A methionine in a helix, flanked in sequence by an alanine and a glycine, lay at the center of the site that a nanobody (VHH) covered on a bacterial VapC45 PIN-like domain-containing protein. All structures and effects on binding described here came from computational prediction, not from experiment.

Target sequence: MKKLLFDENISQRLVEFVNRESRLVEMAHIRQRGWSGLPDNQWIPKATQQGFVIVTGDRNETTRGYTTADLKAMGARVILLGQFWDHLGRWERAKWLVNHIEAIVNLANGMPNGTVYLVNKRGKHRAL

Starting nanobody: EVQLVESGGGLVQAGGSLRLSCVASGITISNSIVAWYRQPPGNERDWVATIVGDFINYADSVKGRFTVSRDNAKNTLYLQMNSLEPEDTATYYCWDSKGSIWGQGTLVTVSS

This is the structural model for those sequences.
Amino acid sequence: MKKLLFDENISQRLVEFVNRESRLVEMAHIRQRGWSGLPDNQWIPKATQQGFVIVTGDRNETTRGYTTADLKAMGARVILLGQFWDHLGRWERAKWLVNHIEAIVNLANGMPNGTVYLVNKRGKHRAL
Amino acid sequence: EVQLVESGGGLVQAGGSLRLSCVASGITISNSIVAWYRQPPGNERDWVATIVGDFINYADSVKGRFTVSRDNAKNTLYLQMNSLEPEDTATYYCWDSKGSIWGQGTLVTVSS
Repeated sequence: MKKLLFDENISQRLVEFVNRESRLVEMAHIRQRGWSGLPDNQWIPKATQQGFVIVTGDRNETTRGYTTADLKAMGARVILLGQFWDHLGRWERAKWLVNHIEAIVNLANGMPNGTVYLVNKRGKHRAL
Repeated sequence: EVQLVESGGGLVQAGGSLRLSCVASGITISNSIVAWYRQPPGNERDWVATIVGDFINYADSVKGRFTVSRDNAKNTLYLQMNSLEPEDTATYYCWDSKGSIWGQGTLVTVSS
């Protein structure tokens, strides 16, 4: 069973609630781990070495950081929530995550190293 | 001009070892993401191992048997392959993030 690491774009309290109540897999948050201040080239390889699949709403393809190709080359496993996530309020994000967490866990359990998936509002995925 | 040149491939019996090299020119690999991939005959290219900063990550299938290292003075990435199995038969490629480029590959054949 893979374990999940959620980044800053996803509420820490929401992650803690889902982790405690769903009891599906270990779910951690980047802030809980004390990694919030680390650059991507430090925390992503570290999370990868620890067996995490990363779940994030931050689609870093346009940032000064790392591209999708870079994430794959790090051997990372990343689940990106699509643009719909940016448009949801706090309550809608909570409902969405609760409704789709089983699908996210199932996706994560099948991910090889160096895989990046984009997940849409319906919980469907495609490889990037 | 940026180039990656792989070498060190060959025929080896199961249980044997090989060391692959990837020499980079036109870029400095010490501060990039550098990775080994392999493509088994008739199959897709698979990720093998990566160096990024101080971190080294391996695919589960090679962990404990393969070791990646970097010699910054020679601008060279290495893959030490031990306890080779027939399933490791593939063309091995290096990849570098700065150039977004592949090498030409070096063939490794592991016989029973």

Residues were numbered sequentially along each chain, not by an antibody scheme. The methionine, target M74, and its neighbor A73 met binder I33 in CDR1, W47 in the framework and T50 in CDR2. More of CDR2 lay along the target's helical stretch from Q42 to Q49, while W95 of CDR3 rested against target A69 and A73.

The first step, T50→L + V52→L, enlarged two CDR2 side chains. T50 had touched target A73 and M74 and hydrogen-bonded to the A73 backbone, while V52 had touched P45 and M74. Predicted affinity decreased sharply, and the starting sequence remained the working design. No reliable binding geometry emerged. Crowding near M74 or loss of the threonine hydroxyl could have been responsible.

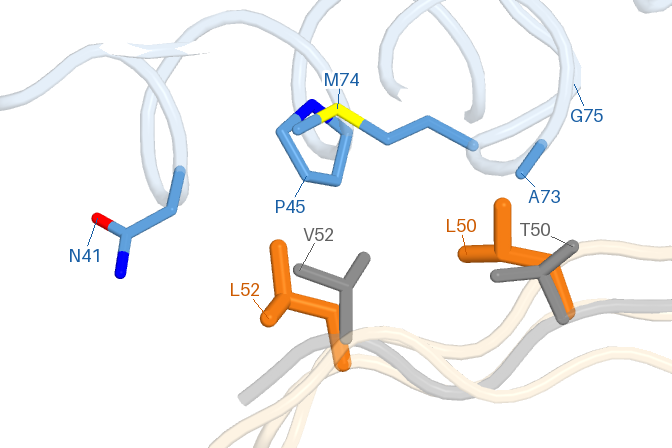
T50→L + V52→L overlaid on the earlier pose near target P45, A73 and M74, with old side chains gray, new ones orange and target residues blue. Throughout, dashed lines are the polar contacts of just the one model drawn; the text follows the consensus of the predictions, so the two can differ.

Next came F55→D + I56→L, also in CDR2. The F55 ring had lain against target Q42, P45 and K46, and the I56 backbone had hydrogen-bonded to Q49. Predicted binding was far weaker, and the nanobody could not be placed with confidence. A small, charged aspartate was probably a poor substitute for the ring, although this step did not separate the mutations.

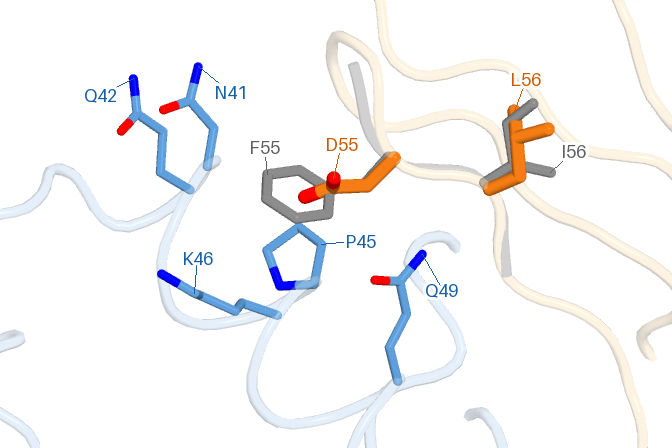
F55→D + I56→L overlaid on the earlier pose near target Q42, P45, K46 and Q49.

F55→N + I56→T put neutral polar residues at the same positions, which had contacted target Q42, P45, K46 and Q49. The result was a large decrease in predicted affinity, with no dependable pose. Since neither mutation added charge, lost nonpolar surface seemed a likelier common cause.

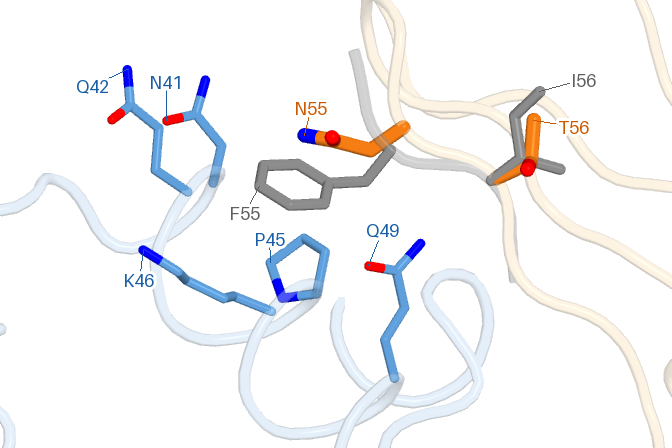
F55→N + I56→T overlaid on the earlier pose beside target Q42, P45, K46 and Q49.

D54→E lengthened an acidic CDR2 residue that had no persistent contact with the target. Predicted affinity increased, and the mutation entered the working design. E54 found no steady partner either, although binder W95 now touched target D70. The contacts offered no direct explanation for the gain.

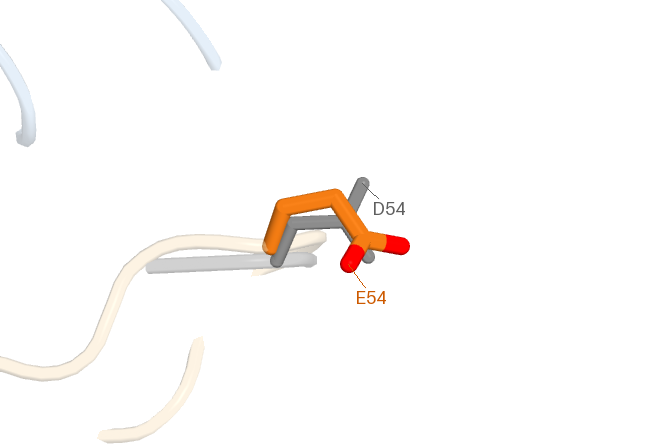
D54→E, with no target residue near enough to be drawn.

In I33→T + N57→I, one position became more polar and the other less. Binder I33 had touched target Y66, D70, A73 and M74; N57 had touched T48 and Q49 and hydrogen-bonded to the P45 backbone. Predicted binding became much weaker. I57 lay against P45, T48 and Q49, but T33 held no steady contact, and binder W47 and W95 lost some packing. Removing the nonpolar bulk of I33 plausibly loosened this patch, though the mutation at 57 may also have contributed.

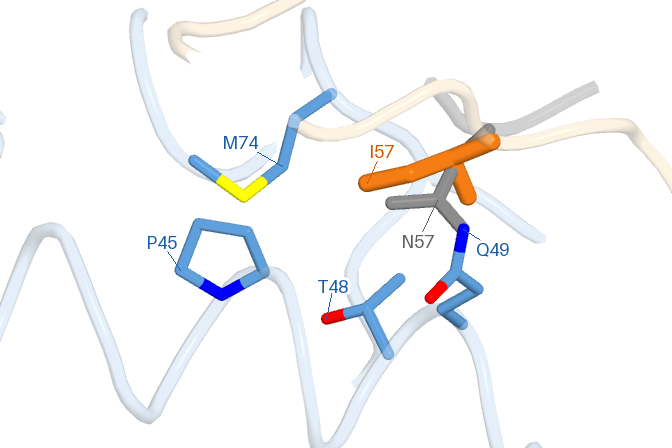
N57→I among target P45, T48, Q49 and M74.

N57→V alone replaced the amide that bonded to the target P45 backbone and sat against T48 and Q49. Predicted affinity decreased steeply, and no trustworthy complex was obtained. With the surrounding binder residues as they then stood, valine apparently could not make up for that hydrogen bond.

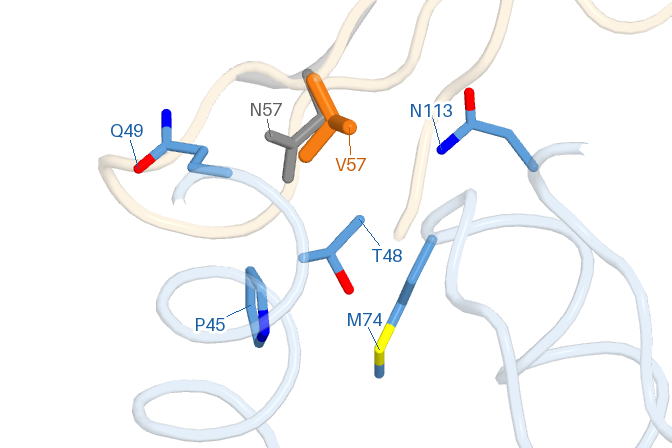
N57→V near target P45, T48, Q49 and M74.

F55→D, now on its own, exchanged the ring covering target Q42, P45 and K46 for a carboxylate. Predicted binding was far weaker, and the pose was uncertain. The nearby K46 evidently offered too little to offset the loss of aromatic packing against proline and the aliphatic parts of its neighbors.

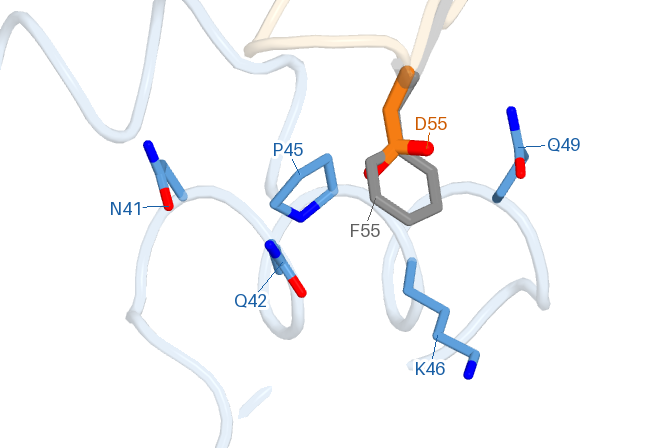
F55→D overlaid on the earlier pose near target Q42, P45 and K46.

The next mutation, A35→P in CDR1, altered a residue that only grazed target A73. Predicted affinity increased greatly, and P35 joined E54 in the working design. Proline sat against A73, binder V52 gained contact with M74, and binder S97 hydrogen-bonded to D70, although W47 and W95 gave up some packing. The ring probably filled a small gap, and its restricted backbone may also have helped.

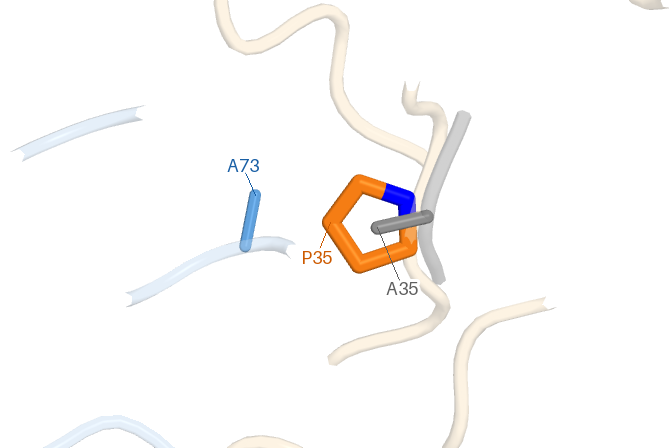
A35→P beside target A73.

G53→S added a side chain at a CDR2 position with no lasting target contact. Predicted binding was essentially unchanged, so the working design kept glycine. Serine did hydrogen-bond to the backbone of target N41, but that bond may have merely repaid the cost of displacing water.

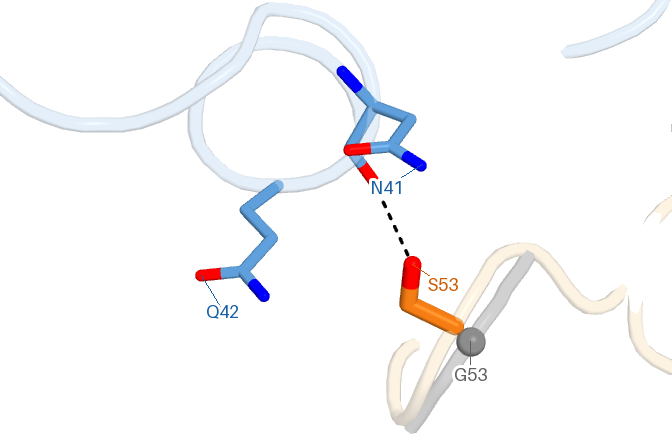
G53→S near target N41 and Q42.

V52→I + N57→T followed. Binder V52 had touched target N41, P45 and M74, while N57 had touched T48 and Q49 and bonded to the P45 and Q49 backbones. Predicted affinity decreased markedly. I52 kept P45 and M74 but lost N41, T57 bonded to the M74 backbone instead, and binder F55 lost Q42. Together the mutations seemed to shift CDR2 on the helix.

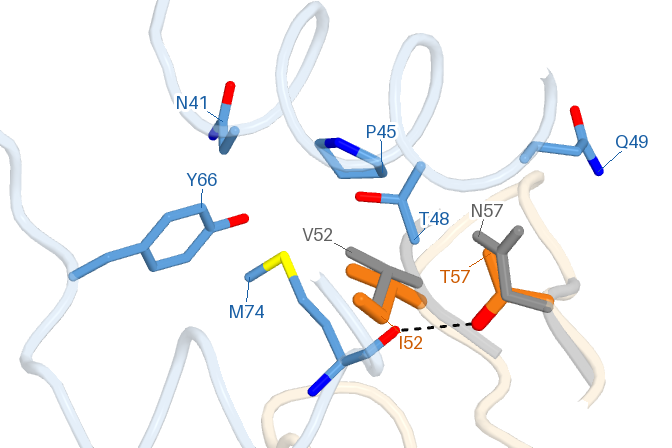
V52→I + N57→T among target N41, P45, T48, Q49 and M74.

I56→L + N57→V changed adjacent binder residues: the first had bonded through its backbone to target Q49, the second to the P45 and Q49 backbones. Predicted binding was stronger, and both mutations were carried forward. L56 preserved its backbone bond, and V57 nestled against P45 and T48. Binder W47 gained a bond to the target K72 backbone and W95 met A69 and A73, while T50 released A73 and I33 released D70. Because N57→V alone had fared badly earlier, its effect probably depended on L56, P35 or both.

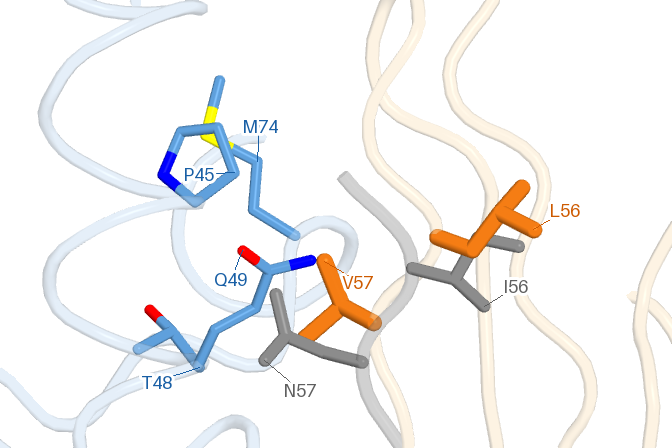
I56→L + N57→V beside target P45, T48 and Q49.

P35→S replaced the ring resting on target A73 with a small polar side chain. A large decrease in predicted affinity followed. Serine hydrogen-bonded to the A73 backbone, as did binder T50 again, but W47 lost its bond to target K72, and CDR2 lost contacts with N41 and Q42. The added bonds apparently could not replace proline's shape.

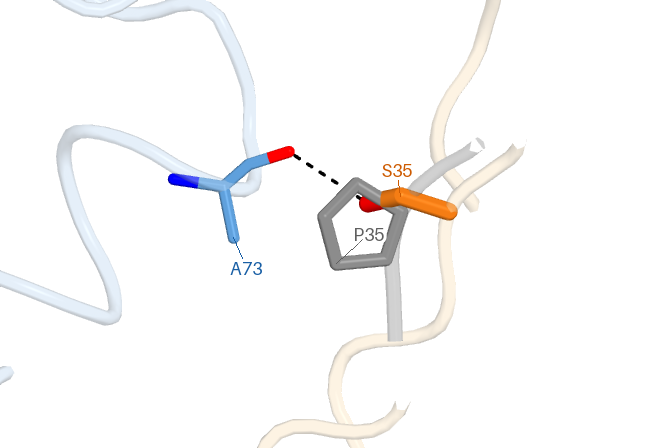
P35→S next to target A73.

P35→A + T50→L altered the binder residues touching target A73 and M74, respectively. Predicted binding was much weaker, with no convincing placement of the nanobody. Losing proline was a plausible cause, as was crowding by leucine, but their shares could not be told apart.

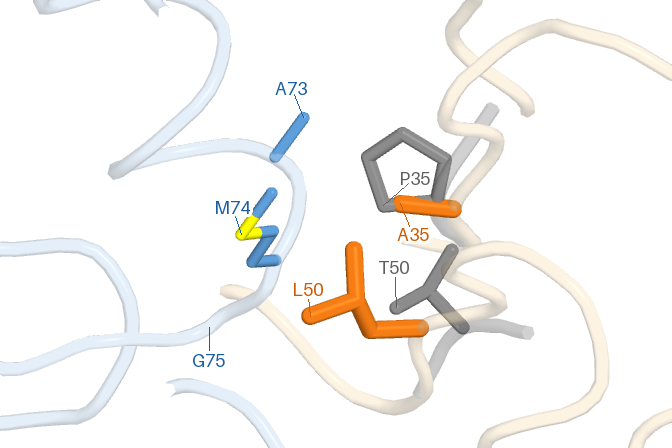
P35→A + T50→L overlaid on the earlier pose near target A73, M74 and G75.

With F55→K, a flexible, positively charged chain replaced the ring against target Q42, P45 and K46. Predicted affinity decreased greatly. Lysine reached only P45, and the hydrogen bonds from binder L56 to target Q49 and from W47 to K72 disappeared. Like aspartate and asparagine, it probably lacked the broad nonpolar face that suited this surface.

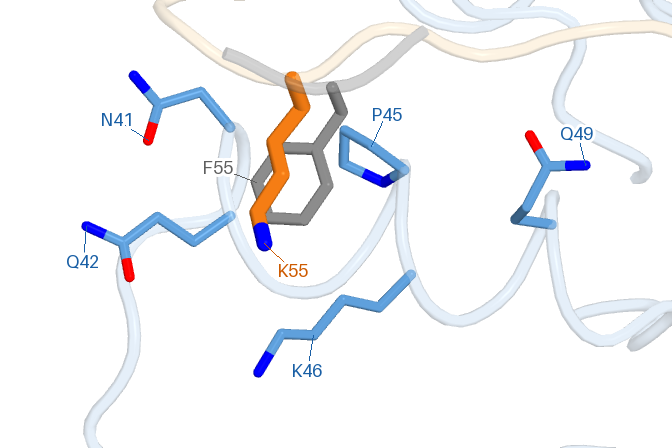
F55→K near target Q42, P45, K46 and Q49.

P35→V placed a nonpolar residue of similar size where proline met target A73. Predicted binding became far weaker. Valine still touched A73, and binder T50 regained its bond there, but V52 lost target N41 and M74, and W47 lost its K72 bond. Contact with A73 thus seemed insufficient without proline's particular geometry.

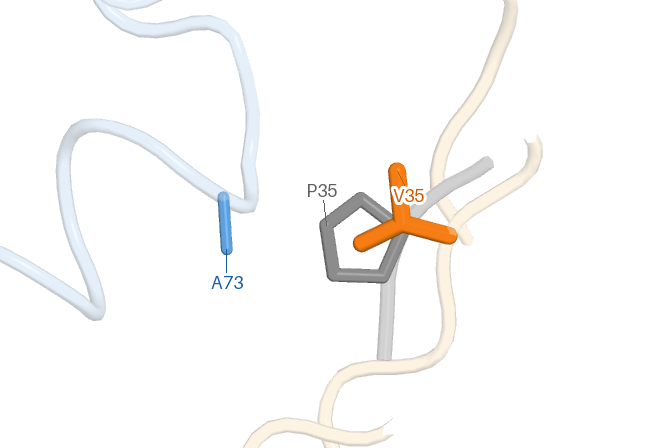
P35→V beside target A73.

P35→A + V57→N restored two starting residues where proline had touched target A73 and valine had touched P45 and T48. Predicted affinity decreased sharply. N57 hydrogen-bonded to Q49 and to the P45 and M74 backbones, but A35 scarcely reached A73, and binder S97 lost A69 and D70. The pattern fitted a need for proline, although the two mutations were not separated.

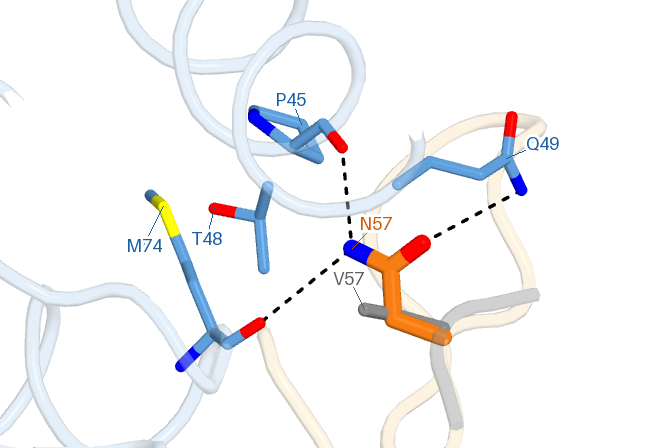
V57→N among target P45, T48, Q49 and M74.

Y58→F + S97→R paired mutations in CDR2 and CDR3. Y58 had only brushed target N113, whereas S97 had touched A69 and hydrogen-bonded to D70. Predicted binding was weaker. F58 remained marginal, and R97 formed a salt bridge with D70, but binder W47, V52 and W95 lost contacts with target K72, N41 and A69, respectively. Accommodating arginine may have cost more than the charge pair returned, though the missing tyrosine hydroxyl could also have mattered.

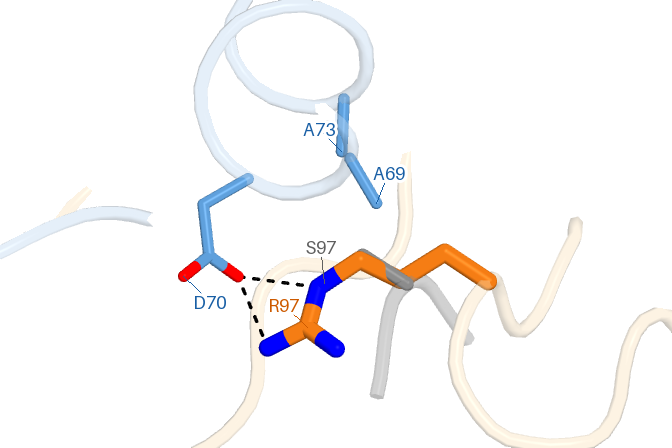
S97→R near target A69, D70 and A73.

The best design overall carried A35→P + D54→E + I56→L + N57→V. Its predicted binding was far stronger than that of the starting nanobody, and its interface was modelled with confidence.

Final nanobody: EVQLVESGGGLVQAGGSLRLSCVASGITISNSIVPWYRQPPGNERDWVATIVGEFLVYADSVKGRFTVSRDNAKNTLYLQMNSLEPEDTATYYCWDSKGSIWGQGTLVTVSS

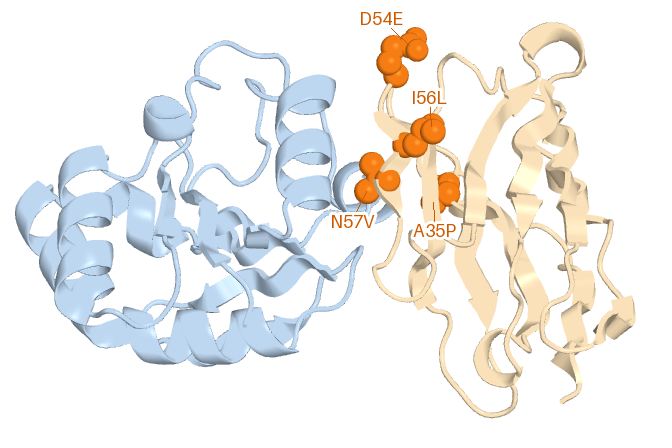
The final complex, with the target pale blue, the binder pale orange and side chains that differ from the start as orange spheres.

The predictions favored a close, largely nonpolar fit around target A73 and M74, supplied by binder I33, P35, W47, T50, V52 and W95. Proline at 35 outperformed alanine, serine and valine. Along the target helix bearing P45, they favored an aromatic ring at binder position 55, a backbone hydrogen bond from 56 to Q49, and valine at 57 in the company of L56 and P35. Polar contacts completed the interface: binder W47 bonded to the target K72 and A73 backbones, and S97 and K98 engaged D70 through a hydrogen bond and a salt bridge. Glutamate was preferred to aspartate at 54, for no evident reason. The predictions disfavored charged or small polar residues at 55 and, on the evidence of paired mutations only, threonine at 33 and larger side chains at 50, 52 and 97. A new hydrogen bond or salt bridge was not in itself a sign of stronger predicted binding.